# A nanobody against a bacterial DUF4242 protein

A glutamine projects from a helix in the middle of this binding site, offering hydrogen bonds amid a largely nonpolar surface. It belongs to our target, a bacterial DUF4242 domain-containing protein (the sequence may be just one domain of it), and the binder is a 125-residue nanobody.

Target: MPRVVFTHAVLDPALWASKHSERVTAFASWGTNVVDYLSADGGDTVAVSVDVHDLAAMQAALGSPEIAAAKQAHGVVEPITMLVEQG

Starting nanobody: DVQLVESGGGSVQAGGSLRLSCAASGKIRRILVMGWFRQAPGKEREGVAAGLTASPSTYYADSVKGRFTVSLDNAENTVYLQMNSLKPEDTALYYCAALATTVDSEYVGDFSNYWGQGTQVTVSS

Backbone model:
């Protein structure tokens, strides 16, 4: 079960952090252990990690309109970098 | 743009084997995930198997574990599905999908899903 990290800029780090439970719900069909990361210097870079138990469902979700709407509502600024745990 | 072309479908008797192939082509910057989905008549499409390009991690639906093997050839942007011990309930239209970024994307949202048109697998009892 790979751990995956998405890292990107945000318009408002506090707003993004306040949406943690929405990310948990959005990822629930394919991922668990959702963890948020904020920049140590208070900057606009954030990350979220998730344990992926259904890689096919993650693949389908990441290209979906539901995830696109969540990115906008959470103030995500692209590009998004996806990192994969090195086994 | 990115195009996916599946091949290898067909008809077999229960207990038989098939190998599906899917090649991605076009303006690919990077493929992140390649996988297989299937849809039987009157049912929702379901994920069958998938692999990450950056690690050896793979996923299988419970119904196919131990019978199907997904593999990726990153150099050829190709995913395979080896299907062994086929059962009548494996009968479906099998789709290849890729989560990828392209070299000429003008829009935010680096990841997009690309889908093949599907290849039919029919398993008779």
């Amino acid at each position: 079960m790979p751990r995956v990290v998405f890292t990107h800029a945000v318009l408002d780090p506090a707003l993004w952090a306040s949406k943690h439970s929405e990310r948990v719900t959005a990822f629930a069909s394919w991922g668990t252990n959702v963890v948020d990361y904020l920049s140590a210097d208070g900057g606009d870079t954030v990350a979220v990690s998730v344990d992926v138990h259904d890689l096919a469902a993650m693949q389908a979700a990441l290209g979906s309109p539901e995830i696109a709407a969540a990115k906008q509502a959470h103030g995500v600024v692209e590009p998004i970098t996806m990192l994969v745990e090195q086994g | 743009d990115v195009q996916l072309v599946e091949s290898g479908g067909g008809s077999v008797q229960a207990g038989g084997s098939l190998r599906l192939s899917c090649a991605a082509s076009g303006k690919i910057r990077r493929i992140l995930v390649m996988g297989w989905f299937r849809q039987a008549p009157g049912k929702e499409r379901e994920g069958v198997a998938a692999g990450l390009t950056a690690s050896p991690s793979t996923y299988y639906a419970d119904s196919v574990k131990g019978r199907f093997t997904v593999s990726l050839d990153n150099a050829e942007n190709t995913v395979y599905l080896q299907m062994n011990s086929l059962k009548p309930e494996d009968t479906a239209l099998y789709y290849c999908a890729a989560l990828a970024t392209t070299v000429d994307s003008e829009y935010v949202g680096d990841f997009s899903n690309y889908w093949g048109q599907g290849t039919q697998v029919t398993v008779s009892s």

Residues are numbered sequentially along each chain, with no antibody numbering scheme. All structures here, and all verdicts on whether binding rises, falls or holds, are computed rather than measured.

That glutamine is the target's Q59, with L55, A56, A60, L62 and G63 on the same helical stretch. Beside them lie the strand residues V4, M82 and V84, and loops carrying P2, H53, D54 and E78 to I80. Each variant makes substitutions in the parent, the best nanobody so far, and is compared with it.

## CDR2, CDR3 and the strands beside the helix

What is the expected affinity change for the G51F/L52H/S55T variant?

Result: A large predicted decrease, with no reliable bound structure. In the parent's CDR2, L52 rests against target P2, L55 and V84, while G51 and S55 only graze the target. Histidine may be too polar for that patch, or phenylalanine too bulky for a glycine's place. The starting design remains the parent.

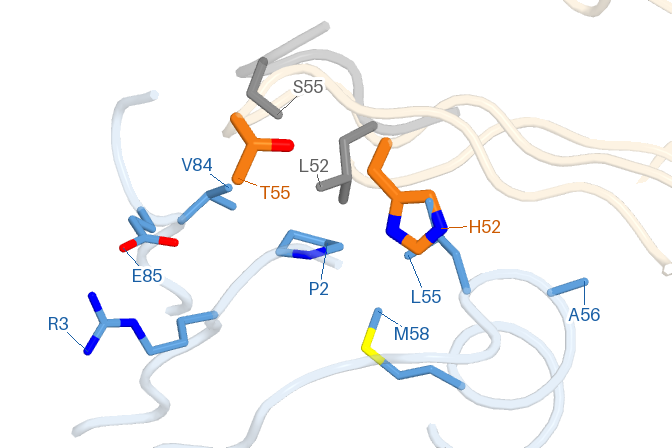
L52H and S55T laid onto the parent's pose near target P2, L55 and V84, with old side chains gray, new ones orange and target residues blue. Only one of the repeated predictions is pictured each time, with dashes for its possible hydrogen bonds; the text follows the consensus of the predictions, so the two can differ.

Does V33S/Y59K/A98T reduce the binder's predicted affinity for the target?

Result: Yes, it seems to fall sharply, and the model cannot place the binder with confidence. The parent's Y59, in CDR2, hydrogen-bonds to target D54 and lies across L55 and A56. Lysine could pair with an aspartate but has no ring to cover that surface. Serine also shrinks CDR1's V33, which meets target L55 and Q59, so the blame may be shared.

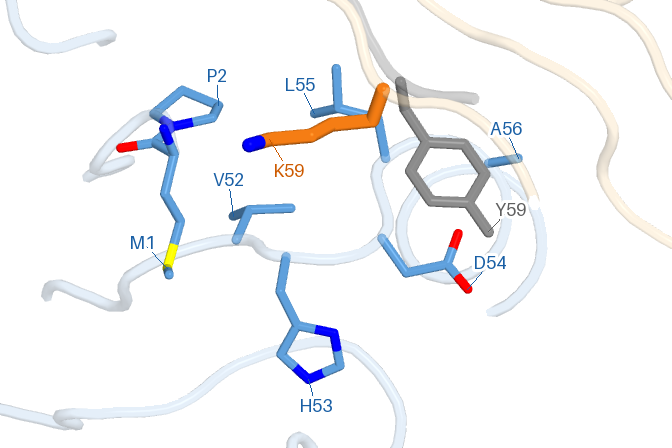
Y59K beside target H53, D54, L55 and A56.

L52F/D110S: keep or toss, going by predicted binding?

Result: Keep; modelled binding improves, and this becomes the parent. F52 retains the leucine's contacts and reaches target V4 too. In CDR3, D110 held a negative charge close to target E78, whereas S110 hydrogen-bonds to that glutamate and touches I80. Binder S55 and Y59 also gain contact with target V84 and H53, respectively. Fuller packing and relief of repulsion could both contribute.

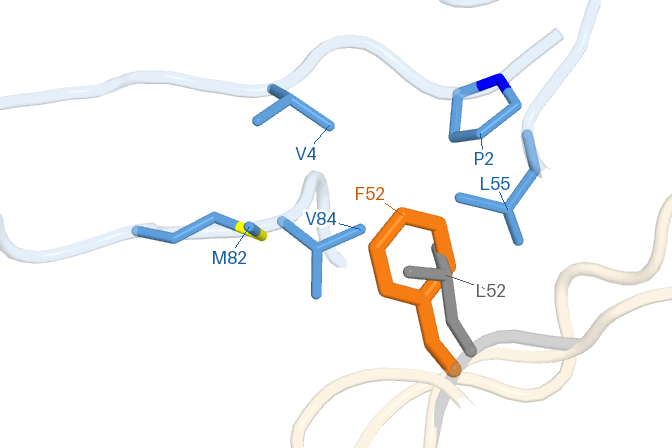
L52F among target P2, V4, L55, M82 and V84.

Is the binder predicted to bind better with F52Y/F111N?

Result: No, worse. Y52 keeps the phenylalanine's partners and adds target M82, so the likelier trouble is in CDR3. There F111 sits against target F6, L62, I80 and M82, a hydrophobic cluster well suited to an aromatic ring. The smaller, polar N111 merely brushes I80.

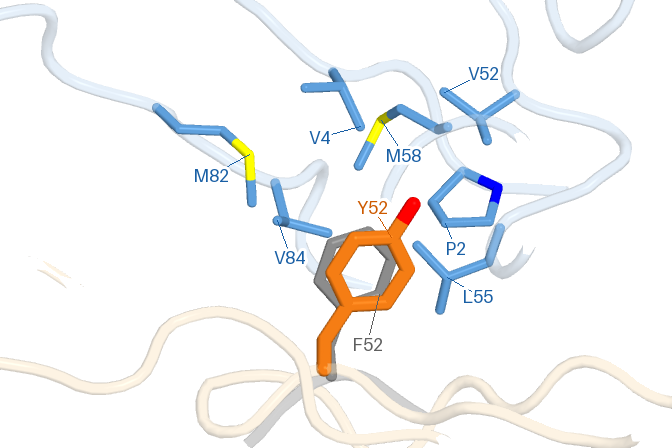
F52Y with target P2, V4, L55, M82 and V84.

How is affinity expected to change with F52L/S55G?

Result: A predicted decrease. Returning to leucine gives up target V4, and glycine loses the contact that binder S55 made with V84. Binder Y59 also slips off target H53. Thinner coverage by CDR2 is a plausible cause, though neither substitution is tested alone.

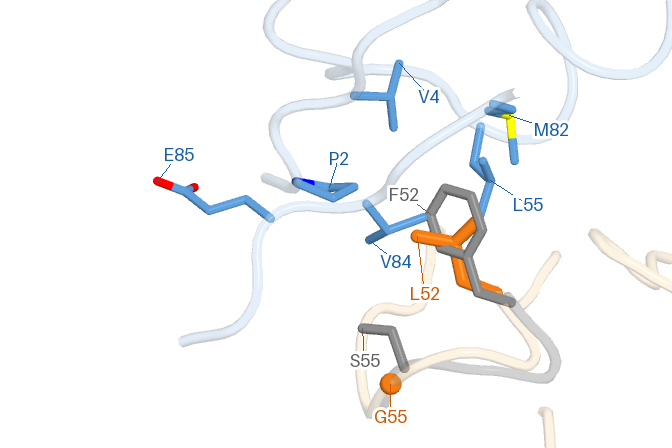
F52L and S55G near target P2, V4, L55 and V84.

## Around the target's Q59

Does Y59N/A98N/N113K lower the modelled affinity?

Result: Yes, it appears to drop steeply, and no trustworthy complex emerges. Asparagine can hydrogen-bond, but is too short to span target H53 through A56 as binder Y59 does. In CDR3, lysine replaces N113, which bonds to the backbone of target Q59, and A98, just touching that glutamine, grows larger. Any of these could disturb the fit along the helix.

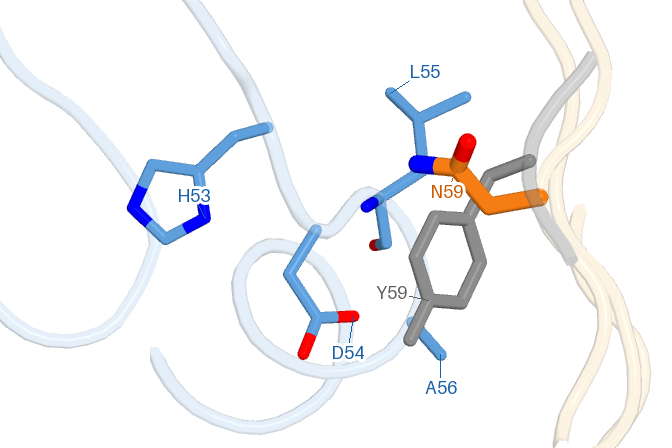
Y59N next to target H53, D54, L55 and A56.

M34N/S110Y/N113H: keep or toss, on computed binding?

Result: Toss; predicted binding worsens. H113 preserves the bond to target Q59's backbone and adds G63, while CDR1 position 34 stays marginal to the interface. Y110 bonds to the backbone of target E78 and leans on P79, but loses the serine's bond to the E78 side chain and its contact with I80. Binder F111 also leaves target F6, and Y59 leaves H53. The bulky tyrosine may be displacing CDR3.

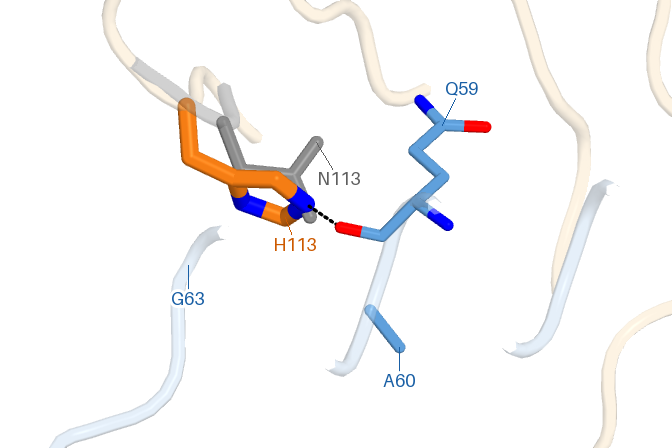
N113H beside target Q59, A60 and G63.

Should the binder bind better with G35L/Y59G/N113E?

Result: No, the prediction is far worse, with no settled binding mode. Glycine removes the whole side chain that binder Y59 lays over target H53 to A56. E113 brings a charge up to the helix, and L35 adds bulk where a CDR1 glycine lies just within reach of target Q59. Each is a plausible cost.

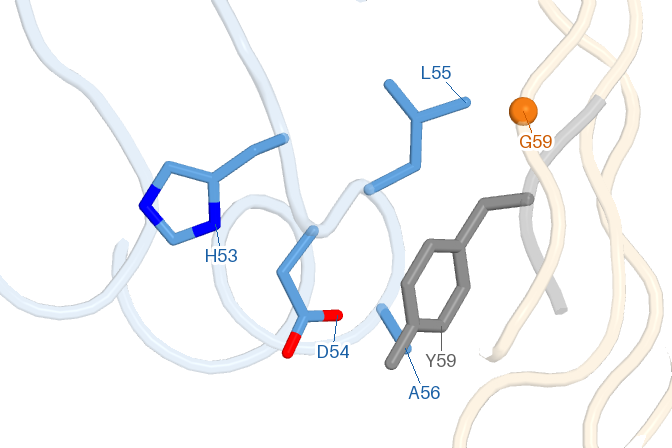
Y59G with target H53, D54, L55 and A56.

What affinity change is expected for G35M/G51Q/F111V?

Result: A large computed decrease, and the binder's placement becomes uncertain. Valine is hydrophobic, but probably too small to bridge target F6, L62, I80 and M82 as binder F111 does. The binder's G35 and G51, which skim target Q59 and L55 respectively, also gain long side chains that may not fit.

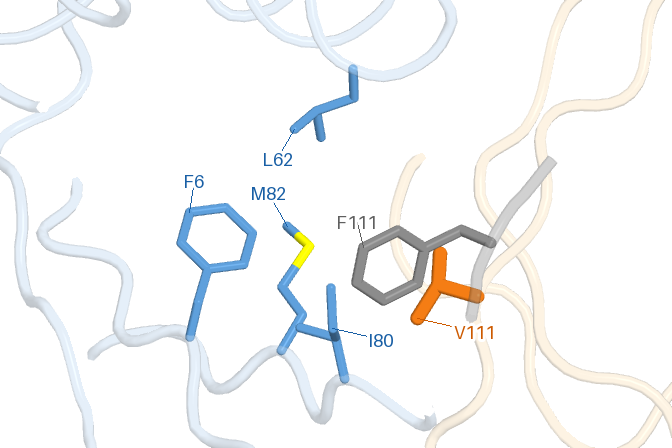
F111V among target F6, L62, I80 and M82.

## CDR1 and the loops on either side

Does V33I/M34V/Y107V reduce predicted affinity?

Result: No, affinity seems to increase, and this variant is the new parent. In CDR1, I33 keeps target L55 and Q59, and its extra carbon brings it against M82. V34 remains peripheral, and CDR3 position 107 has no stable target contact before or after. Isoleucine offers the most visible explanation, but an incomplete one: binder F52 loses target V4, S55 loses V84, and N113 stops pressing against Q59.

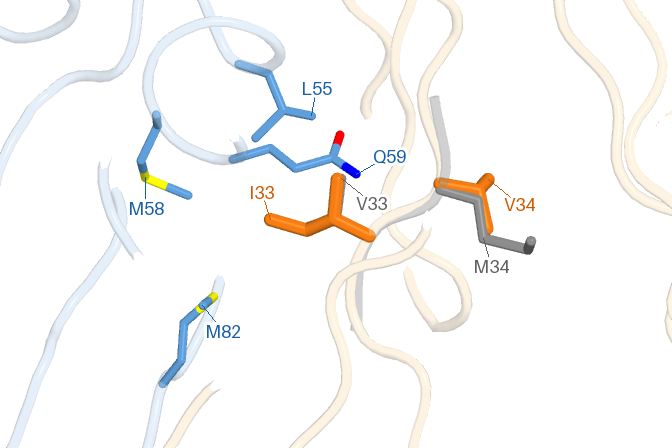
V33I and M34V near target L55, M58, Q59 and M82.

F52L/G109Y: keep or toss, as far as predicted binding goes?

Result: Toss; modelled binding weakens. L52 still meets target L55 and V84, and even adds P2. In CDR3, G109 lightly touched target K71 and E78, while Y109 finds no lasting partner. Binder N113 regains its packing against target Q59, and Y59 loses H53. These mixed contacts do not readily explain the decline.

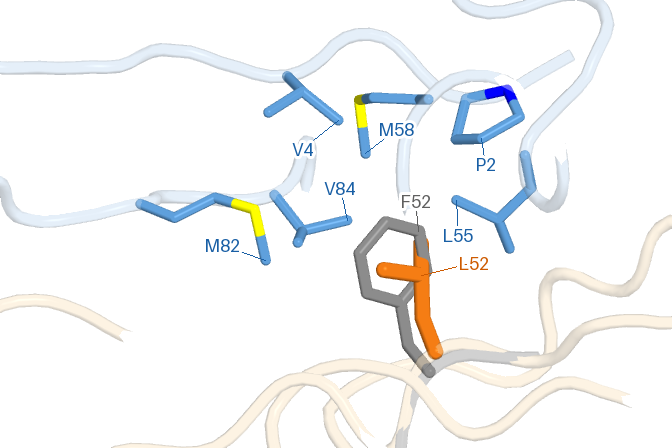
F52L with target P2, L55, M82 and V84.

Does the model have the binder binding better with V34M/E106P/N113L?

Result: Yes, better, so all three substitutions carry forward. L113 trades the asparagine's backbone hydrogen bond for a snug fit along target Q59, A60 and G63, where the small alanine and glycine leave room for a nonpolar side chain. The restored M34 hardly meets the target, and P106 makes no consistent contact, though proline may stiffen CDR3.

The gain cannot be pinned on one substitution, and the interface shifts elsewhere too. Binder I33 gains a backbone hydrogen bond to target Q59, S55 regains V84, and V107 reaches E78. Meanwhile, the framework's F37 leaves target Q59, and binder S110 loses backbone-mediated bonds with E78 and I80.

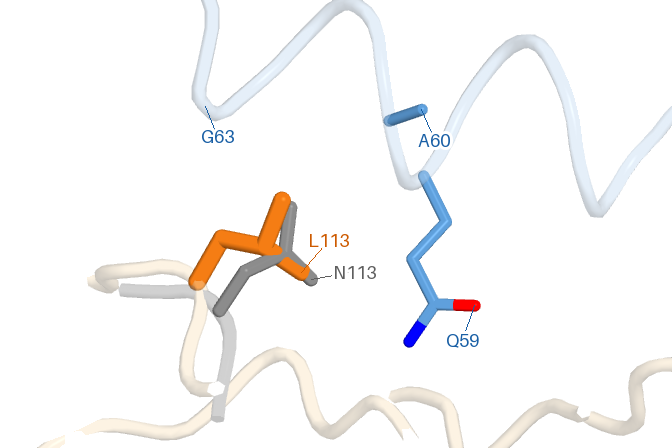
N113L alongside target Q59, A60 and G63.

What should happen to affinity with F52M/G109T/L113G?

Result: A predicted decrease. M52 meets target L55 and V84 just as phenylalanine does, and T109 stays at the fringe. G113, however, abandons target Q59 and A60 and scarcely reaches G63. Binder I33 also loses target M82, and V107 loses E78, although S110 and F111 recover some contacts. Uncovering the helix looks like the main cost.

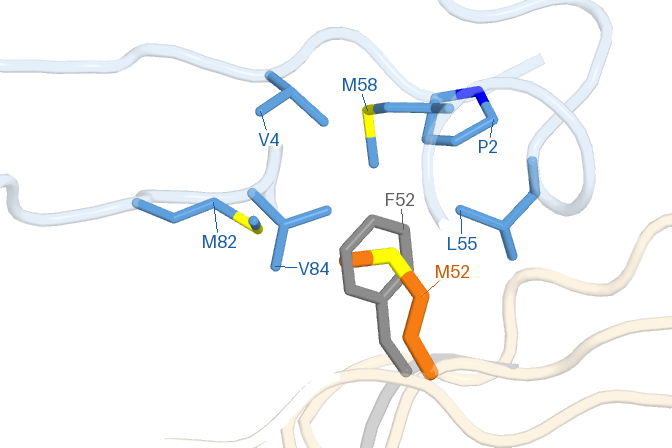
F52M near target P2, L55, M82 and V84.

## The face against the helix

Does I33E/A98T/G109F cut the binder's expected affinity?

Result: Yes, it seems to fall a long way, leaving no dependable pose. Glutamate puts a charge where binder I33 nestles against target L55, Q59 and M82, and burying a charge beside leucine and methionine is usually costly. T98 and F109 also enlarge small CDR3 residues at the interface's edge, which may add crowding.

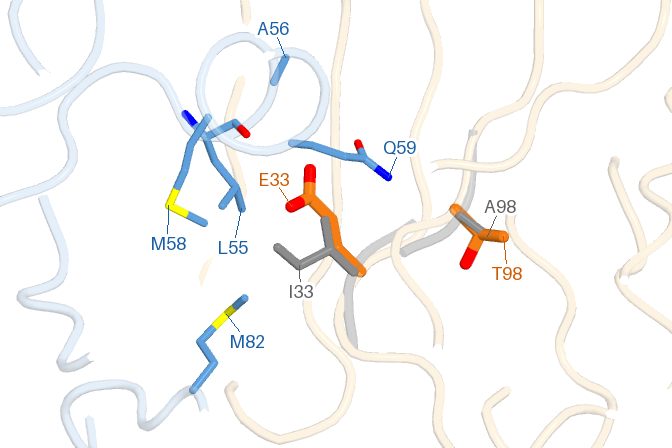
I33E and A98T laid onto the parent's pose near target L55, Q59 and M82.

G35D/A50T/L99Y: keep or toss, by the binding prediction?

Result: Toss; computed binding is far worse, and the model finds no convincing complex. In the parent, CDR2's A50 fits against target L55 and A56, CDR3's L99 touches L62, and G35 lies near Q59. Every replacement is larger and more polar, which probably suits this close-fitting surface poorly.

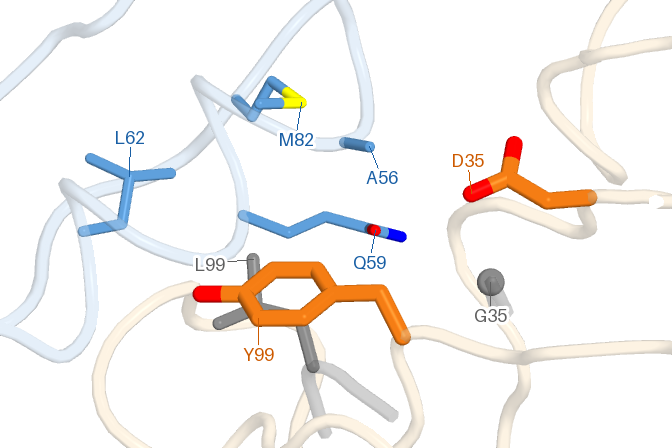
L99Y and G35D near target A56, Q59, L62 and M82.

Is binding expected to be better with I33V/G35R/Y59F?

Result: No, far worse in the model, with the bound arrangement unresolved. Phenylalanine keeps the ring of binder Y59 but lacks its hydroxyl for bonding to target D54. Valine at binder position 33 was tolerated in earlier parents. A large, charged arginine replacing G35 is a strong suspect, though the lost hydroxyl may matter too.

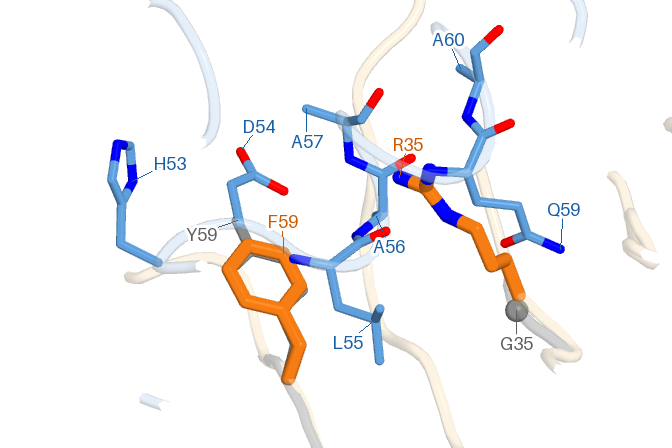
Y59F and G35R laid onto the parent's pose near target D54, L55, A56 and Q59.

## The interface as a whole

The best design overall is the V34M/E106P/N113L variant, which differs from the starting nanobody by V33I/L52F/E106P/Y107V/D110S/N113L. It is predicted to bind far better than the start, with a confidently modelled interface.

Final nanobody: DVQLVESGGGSVQAGGSLRLSCAASGKIRRILIMGWFRQAPGKEREGVAAGFTASPSTYYADSVKGRFTVSLDNAENTVYLQMNSLKPEDTALYYCAALATTVDSPVVGSFSLYWGQGTQVTVSS

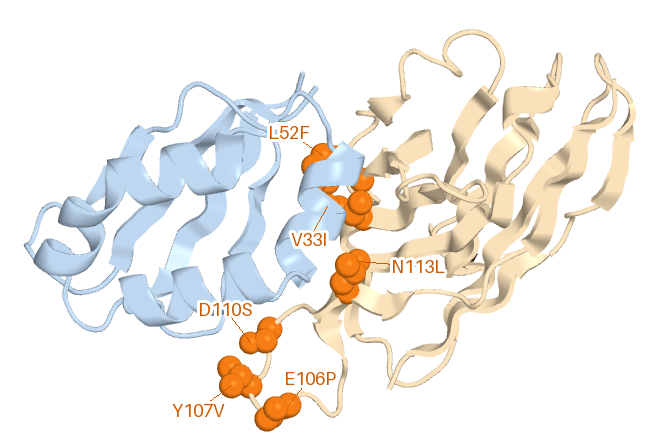
The final complex, with the target pale blue, the binder pale orange and side chains that differ from the start as orange spheres.

The predictions favor nonpolar coverage of the target's helix and neighboring strands. On the binder, that means isoleucine at 33 against target L55 and M82, phenylalanine at 52 against L55 and V84, phenylalanine at 111 against L62, I80 and M82, and leucine at 113 along Q59, A60 and G63. Binder F37, A50 and L99 complete that surface.

The favored polar contacts are specific: binder Y59 bonds to target D54, the backbones of binder I33 and A97 bond to target Q59, and a small, neutral S110 bonds to target E78.

The predictions argue against a negative charge beside target E78, and against shrinking or charging the binder's hydrophobic contact residues. Every variant that replaces binder Y59, or enlarges G35, G51 or A98, fares far worse. Those substitutions always come with others, so the evidence is indirect, but it favors keeping that tyrosine and leaving those small residues small.